The target is a Knr4/Smi1-like domain-containing protein from Bacillota.

Target sequence: MADFKFINNGENKIYNLSEEEILKAEDRMGIRFPDDLRQLYLEVGYGFIKEPSNNAINRIMGPGTVANVKLREGVFEFDPDLDELDEEDKLIFFEVNEGIYISLDLKLPNNPVFYFDTQIADSLEDFLKKFINDNEYYIDLE

Starting minibinder: RRRRRRLRRRREFREAYRIVRSLINNIDNEEEFEFVRALLKILRLEDDDGFDEEHYRRYAEYLYREYNDERFKIILRILRELAAAR

Here is the predicted structure of the unmutated complex.
Amino acid sequence: MADFKFINNGENKIYNLSEEEILKAEDRMGIRFPDDLRQLYLEVGYGFIKEPSNNAINRIMGPGTVANVKLREGVFEFDPDLDELDEEDKLIFFEVNEGIYISLDLKLPNNPVFYFDTQIADSLEDFLKKFINDNEYYIDLE
Amino acid sequence: RRRRRRLRRRREFREAYRIVRSLINNIDNEEEFEFVRALLKILRLEDDDGFDEEHYRRYAEYLYREYNDERFKIILRILRELAAAR
Repeated sequence: MADFKFINNGENKIYNLSEEEILKAEDRMGIRFPDDLRQLYLEVGYGFIKEPSNNAINRIMGPGTVANVKLREGVFEFDPDLDELDEEDKLIFFEVNEGIYISLDLKLPNNPVFYFDTQIADSLEDFLKKFINDNEYYIDLE
Repeated sequence: RRRRRRLRRRREFREAYRIVRSLINNIDNEEEFEFVRALLKILRLEDDDGFDEEHYRRYAEYLYREYNDERFKIILRILRELAAAR
């Protein structure tokens, strides 16, 4: 069972959410959130991971935003950065900068985390720990 | 000439991007963040030579129509003033 309490460290901007918001997003998408992501939402919420340089993006998307991306709705309808992404078996949940997306694999056990076609973490918890330690760790991985 | 004018315009958009990026720390709600995020993308794509110009133009047109909001206009005004001062 993952532990996400380290996200709520007093510096990050975290917003609470209800189980109803999660269920509504799942209904919209026609799929269930991976167990670890659902746990993150219920245990912590969603929001922005702050870093020493105060880079303002680095966000965990809320369930509604994840559904908007999956369905190409709202600001994501004509998003050029999404045109070339193959999302059939992945779920975008994290944004490093505008248009730079991180996803969970939906088919593999523990839902490994991907940047484009590169696996950058074995699980959601692994990703968040690595990312908070070094916000650029995923760049230049094989 | 036309190439020199393009390079100047790109510098202006890159500077505008940097300025808007510095404002992100003052955003206190998700709705305002989405407006600023949309603006950041427009400014980045205007500087990028490799994208499909038609798709990119449609994205910019969609955002301007959808975000016809006073806050978006304020940000654009600030960017225009900064570009003129440089």

Every structure and outcome here comes from computational prediction, and none was measured in an experiment.

## Position 33

F33I in the binder was predicted to be damaging. F33, on helix 2, had rested against the target's F48, I57 and R59, and the isoleucine variant could not be placed reliably on the target. A smaller, branched side chain probably covered this patch less well than a flat aromatic ring.

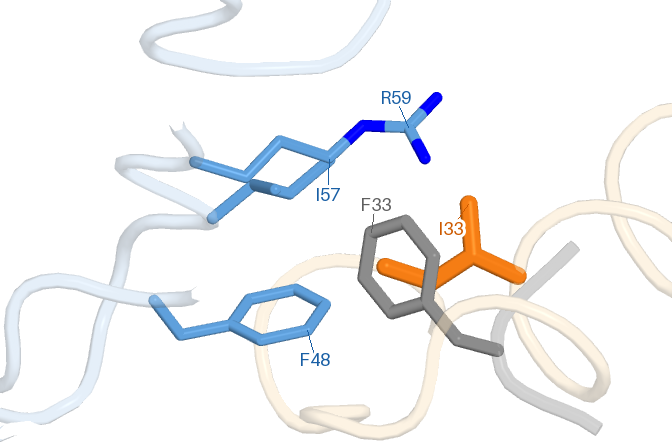
F33I beside the target's F48, I57 and R59, with the old side chain gray, the new one orange and target residues blue. Here and below, any dashes link polar atoms that lie close in one sampled model; only those that persist from model to model count as bonds in the text.

## Position 25

N25D scored below the starting design. The binder's N25, on helix 1, had formed a hydrogen bond with the backbone of the target's N54, whereas the variant's binding mode was uncertain. Aspartate lacks the amide's hydrogen bond donor and brings negative charge toward an acidic protein, and either could have mattered.

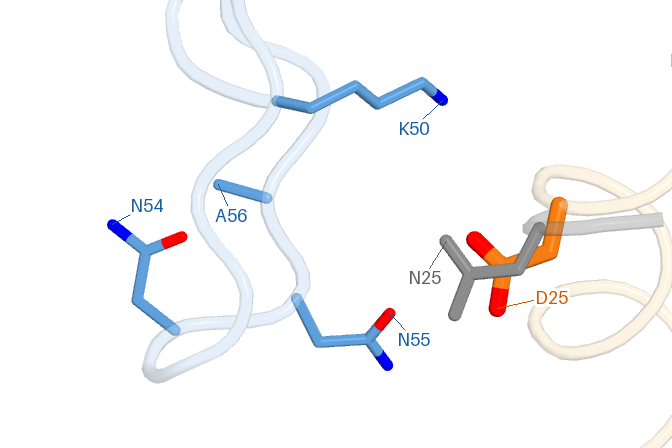
N25D with the target's K50, N54, N55 and A56.

## Positions 24, 30, 34 and 41

I24K+E30L+E34R+K41E was predicted to bind much more weakly, and no dependable complex emerged. On helix 2, the binder's E30 and E34 had formed salt bridges with the target's R59, and K41 with its D79 and D81. I24 had only grazed the target's A56. Removing or reversing these charges plausibly replaced attraction with repulsion, though no single mutation could be blamed.

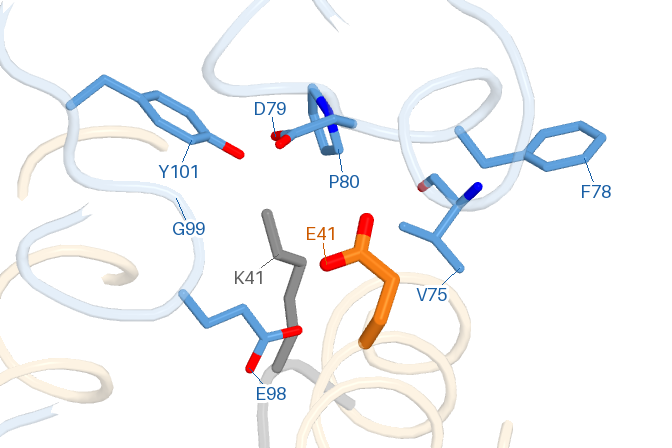
K41E among target residues including D79, P80 and E98.

## Positions 17, 27, 41 and 62

Y17N+I27W+K41A+Y62S was predicted to bind worse than the starting design. The binder's Y17 had hydrogen bonded to the target's E98, the backbone of I27 to its K13, and Y62 had covered its G74, V75 and F78. Losing the tyrosine rings may have cost useful surface, but the variant's placement was too doubtful to separate this from the changes at 27 and 41.

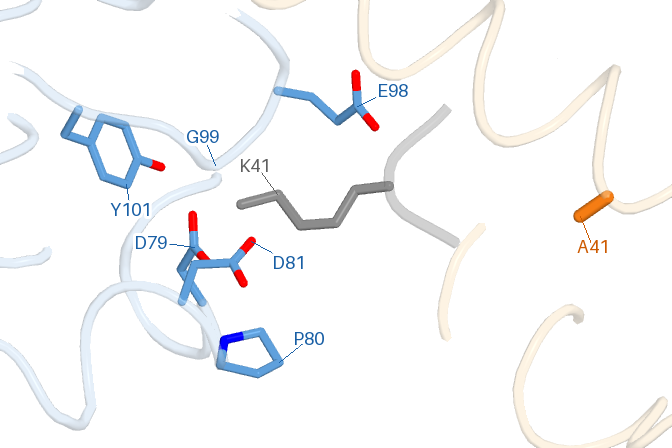
K41A, laid onto the earlier design's pose, near the target's D79, D81 and E98.

## Positions 27, 34, 54 and 67

I27A+E34D+E54R+Y67A was predicted to be advantageous and became the best design so far. The shorter D34 kept the salt bridge to the target's R59, added a hydrogen bond to its T65, and nestled against T65 and F76. The binder's E30 also reached the target's T65 and G62 backbone.

A27, R54 and A67 made no lasting contact, and hydrogen bonds to the target's K13, Y46, N97 and E98 disappeared. A closer fit of the acidic pair around R59 was a plausible source of the gain, but D34 was never tested alone.

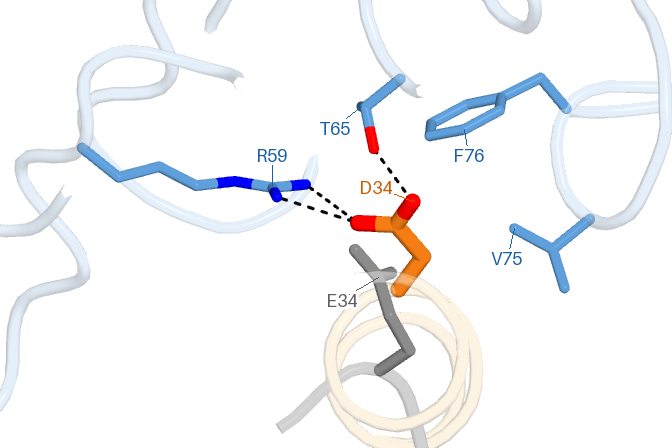
E34D with the target's R59, T65, V75 and F76.

## Position 41

K41S was predicted to bind much more tightly and was carried forward with the four previous mutations. The lysine on helix 2 had formed salt bridges with the target's D79 and D81, while serine only brushed D79, P80 and E98. Elsewhere, the binder's Y59 lost a hydrogen bond to the target's V75 backbone, and R37 lay less closely against its E95.

These losses did not explain the gain. Perhaps a long lysine was costly to accommodate between the binder's R37 and R44, which already served the same acidic patch.

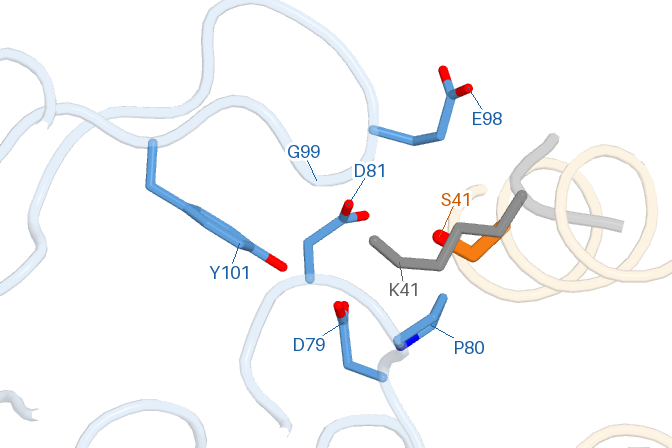
K41S near the target's D79, P80, D81 and E98.

## Positions 37, 41, 44 and 45

R37H+S41E+R44F+L45H scored far below the best design so far and yielded no trustworthy complex. The binder's R37 had paired with the target's D79 and E95 and hydrogen bonded to its Y101, while R44 had paired with its D81 and E98. L45 had lightly touched the target's P80. Removing both arginines and adding a glutamate probably left helix 2 poorly matched to this negative surface.

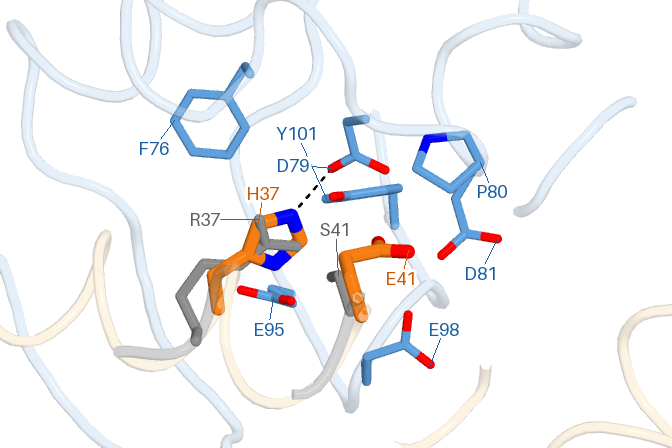
R37H and S41E facing target residues including D79, D81, E95 and E98.

## Position 59

Y59I was predicted to be strongly damaging. Like the tyrosine, the isoleucine on helix 3 touched the target's F78. The binder's Y17 and R21 gained interactions with the target's E98, while R21 and R44 lost hydrogen bonds to the target's backbone. This exchange hardly accounted for so large a drop, although an aromatic ring may have supported F78 better than a branched aliphatic group.

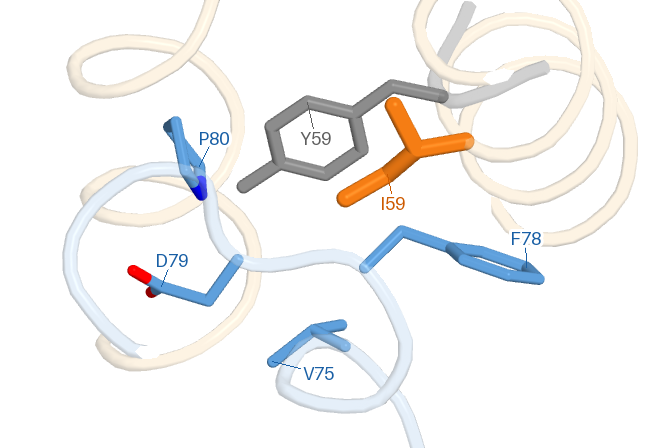
Y59I with the target's V75, F78, D79 and P80.

## Position 34

With D34H, predicted binding became much worse, and the binder's position was unresolved. D34 had joined a salt bridge to the target's R59 with a hydrogen bond to its T65. Histidine is bulkier and mostly neutral, so it probably could not replace a compact carboxylate there.

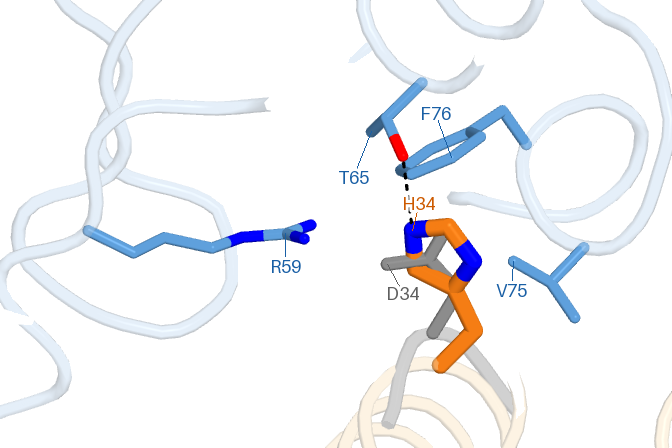
D34H beside the target's R59, T65 and F76.

## Position 58

R58G scored far below the best design so far. The arginine on helix 3 had leaned on the target's F78, which glycine could not reach. The binder's H55 also lost its hold on the target's F78 backbone and P80, although Y59 and L63 gained contacts with its V75. Besides removing a side chain, glycine may have loosened the helix.

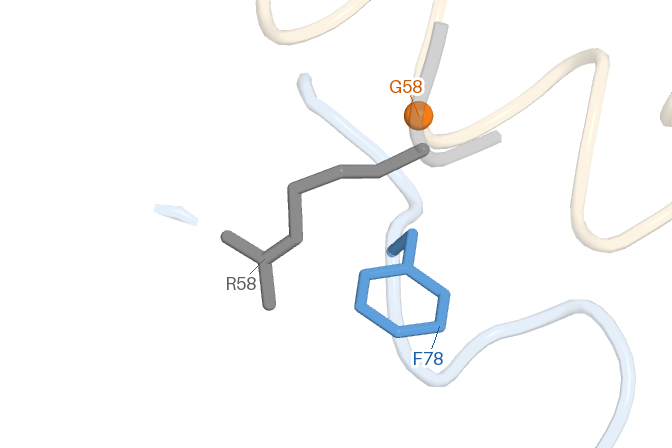
R58G next to the target's F78.

## Positions 37, 40, 55 and 59

R37N+L40N+H55K+Y59V was predicted to bind far more weakly, with no convincing arrangement on the target. On helix 2, R37 had bridged the target's D79 and E95, and L40 had lain against its E98. On helix 3, H55 and Y59 had both met its F78. The variant probably disturbed charge pairing and ring contacts together, leaving their shares unknown.

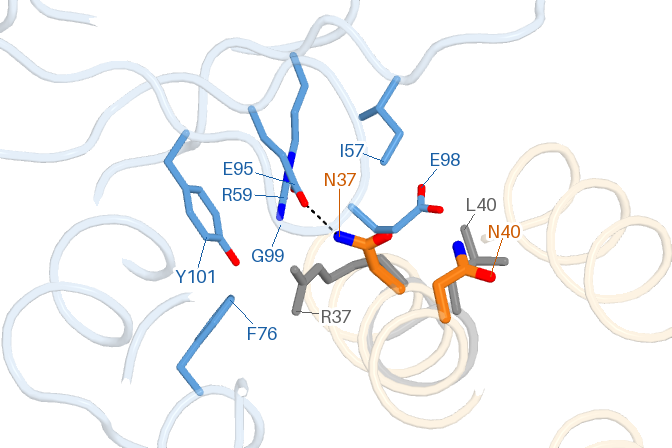
R37N and L40N near target residues including F76, E95, E98 and Y101.

## Position 21

R21I was predicted to be tolerated, with about the same result as the best design so far, and was not kept. The arginine on helix 1 had hydrogen bonded to the backbone of the target's N54, while isoleucine made no consistent contact. That bond apparently contributed little.

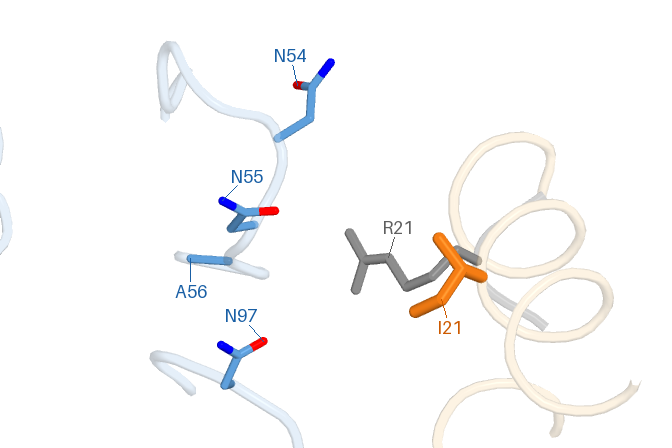
R21I with the target's N54, N55, A56 and N97.

## Positions 25, 33, 35 and 58

N25L+F33L+F35M+R58F was predicted to be severely damaging. L33 touched the target's Y15 and F48 but no longer its I57 or R59, and M35 gave up a faint contact with its V75. The binder's E30 lost its salt bridge to R59, and H55 its hydrogen bond to the F78 backbone.

F58 spread across the target's V75, E77 and F78, and the L25 backbone bonded to its K13. These additions apparently could not offset the losses around R59 and F78.

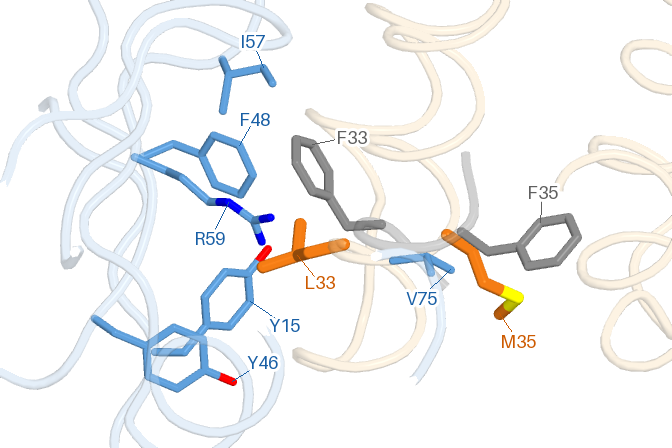
F33L and F35M with target residues including Y15, F48, I57, R59 and V75.

## Positions 33, 38, 58 and 62

For F33W+A38L+R58L+Y62R, the prediction was much weaker binding, without a credible docked structure. F33 had fitted against the target's F48, I57 and R59, and A38 against its V75, so larger residues may have crowded helix 2. The helix 3 mutations also replaced R58 and Y62, both partners of the target's F78, and could equally have been responsible.

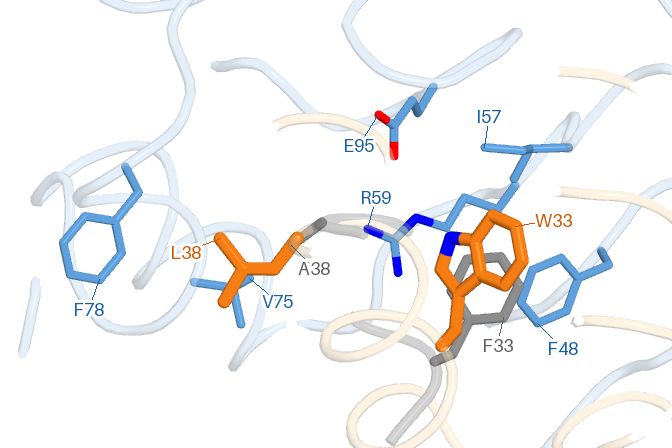
F33W and A38L near target residues including F48, I57, R59 and V75.

## Positions 30, 35, 45 and 63

E30Q+F35H+L45N+L63W scored far below the best design so far, and the binder shifted on the target. Neutral Q30 made a hydrogen bond to the target's R59 in place of a salt bridge and lost the bonds to its G62 and T65. H35 and N45 settled against the target's V75 and P80, while W63 stayed clear.

The binder's H55, Y59 and Y62 lost contact with the target's P80, F78 and G74, respectively. Both interface helices seemed less well seated, though the cause was not isolated.

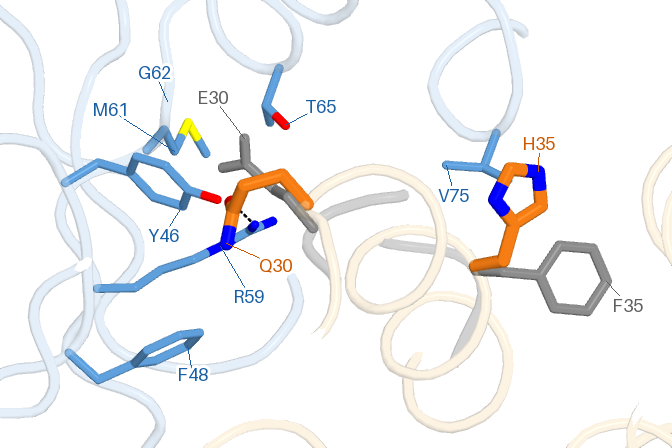
E30Q and F35H with target residues including Y46, R59, G62, T65 and V75.

## Position 7

L7R left predicted binding essentially unchanged and was not adopted. Neither side chain at this helix 1 position engaged the target. The hydrogen bond from the binder's R21 to the target's N54 vanished, again suggesting that it was dispensable.

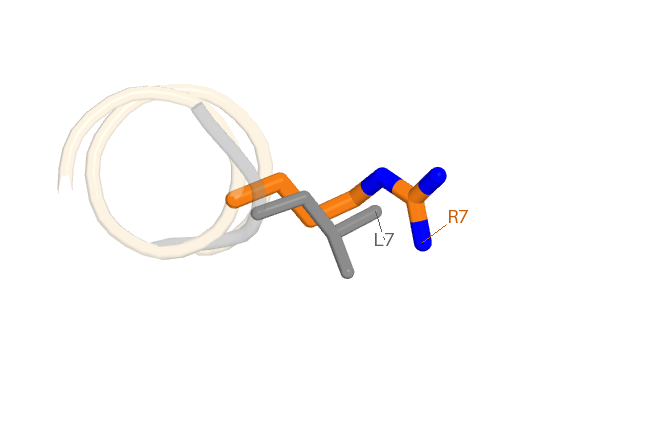
L7R, with no target residue close enough to be drawn.

## Positions 33, 41, 55 and 60

F33I+S41K+H55A+A60Y was predicted to bind worse. K41 restored the salt bridges to the target's D79 and D81, but I33 met its Y15 and F48 without reaching I57 or R59. A55 lost the contacts with the target's F78, Y60 found no partner, and the binder's Y62 left the target's G74 and V75. The outcome agreed with the earlier single mutations, which had favored phenylalanine at 33 and serine at 41.

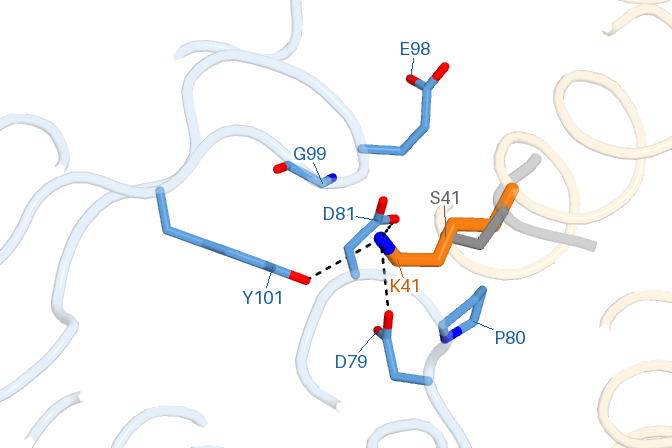
S41K near the target's D79, P80, D81 and E98.

## Position 28

D28P was predicted to be tolerated but brought no clear gain, so it was not retained. Neither residue touched the target from this binder loop, which apparently accommodated proline's rigid backbone. The binder's F35 lay closer against the target's V75 without evident benefit.

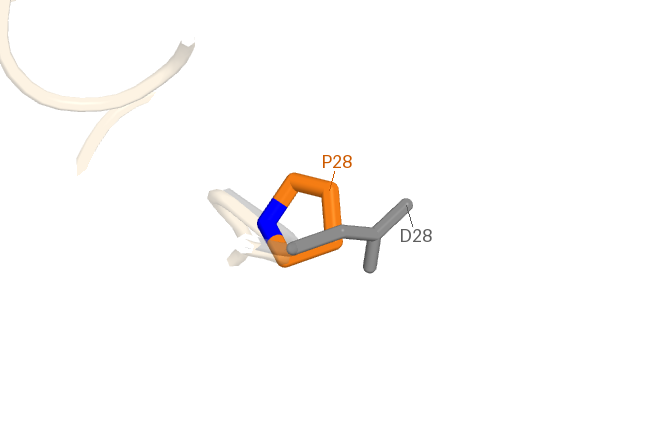
D28P, with no target residue near enough to show.

## What the predictions favor

The best design overall was I27A+E34D+K41S+E54R+Y67A. It was predicted to bind far better than the starting design, with a confidently modelled interface.

Final sequence: RRRRRRLRRRREFREAYRIVRSLINNADNEEEFDFVRALLSILRLEDDDGFDERHYRRYAEYLYREANDERFKIILRILRELAAAR

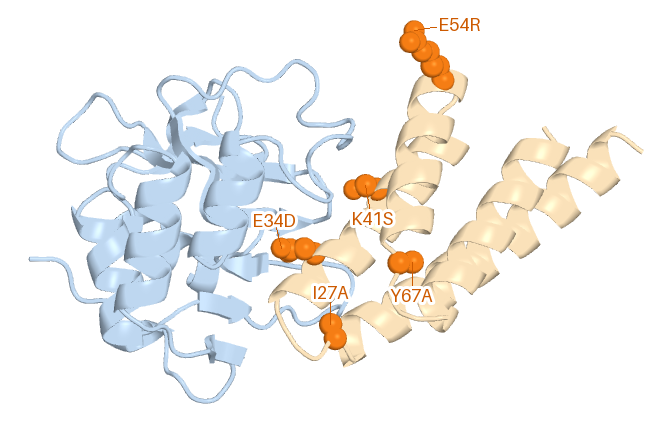
The final complex, with the target pale blue, the binder pale orange and side chains that differ from the start as orange spheres.

The predictions favored a helix 2 that matched the target's changing charge. That meant acidic side chains at binder positions 30 and 34 for the target's R59 and T65, then arginines at 37 and 44 for its D79, E95, D81 and E98. Phenylalanine suited position 33, against the target's F48 and I57, and serine clearly beat lysine at 41 despite giving up salt bridges. The preferences at 30, 37 and 44, like those for A38 and L40, rested only on combined mutations.

On helix 3, the favored designs surrounded the target's F78 with H55, R58, Y59 and Y62, with single mutations supporting R58 and Y59. Binder positions 7, 21 and 28 accepted the substitutions tried.

The predictions argued against isoleucine in place of the rings at 33 or 59, glycine at 58, histidine at 34 and aspartate at 25. They also disfavored combinations that stripped or reversed the charges at 30, 34, 37 and 44, and new contacts gained at the expense of the fit around the target's R59 and F78.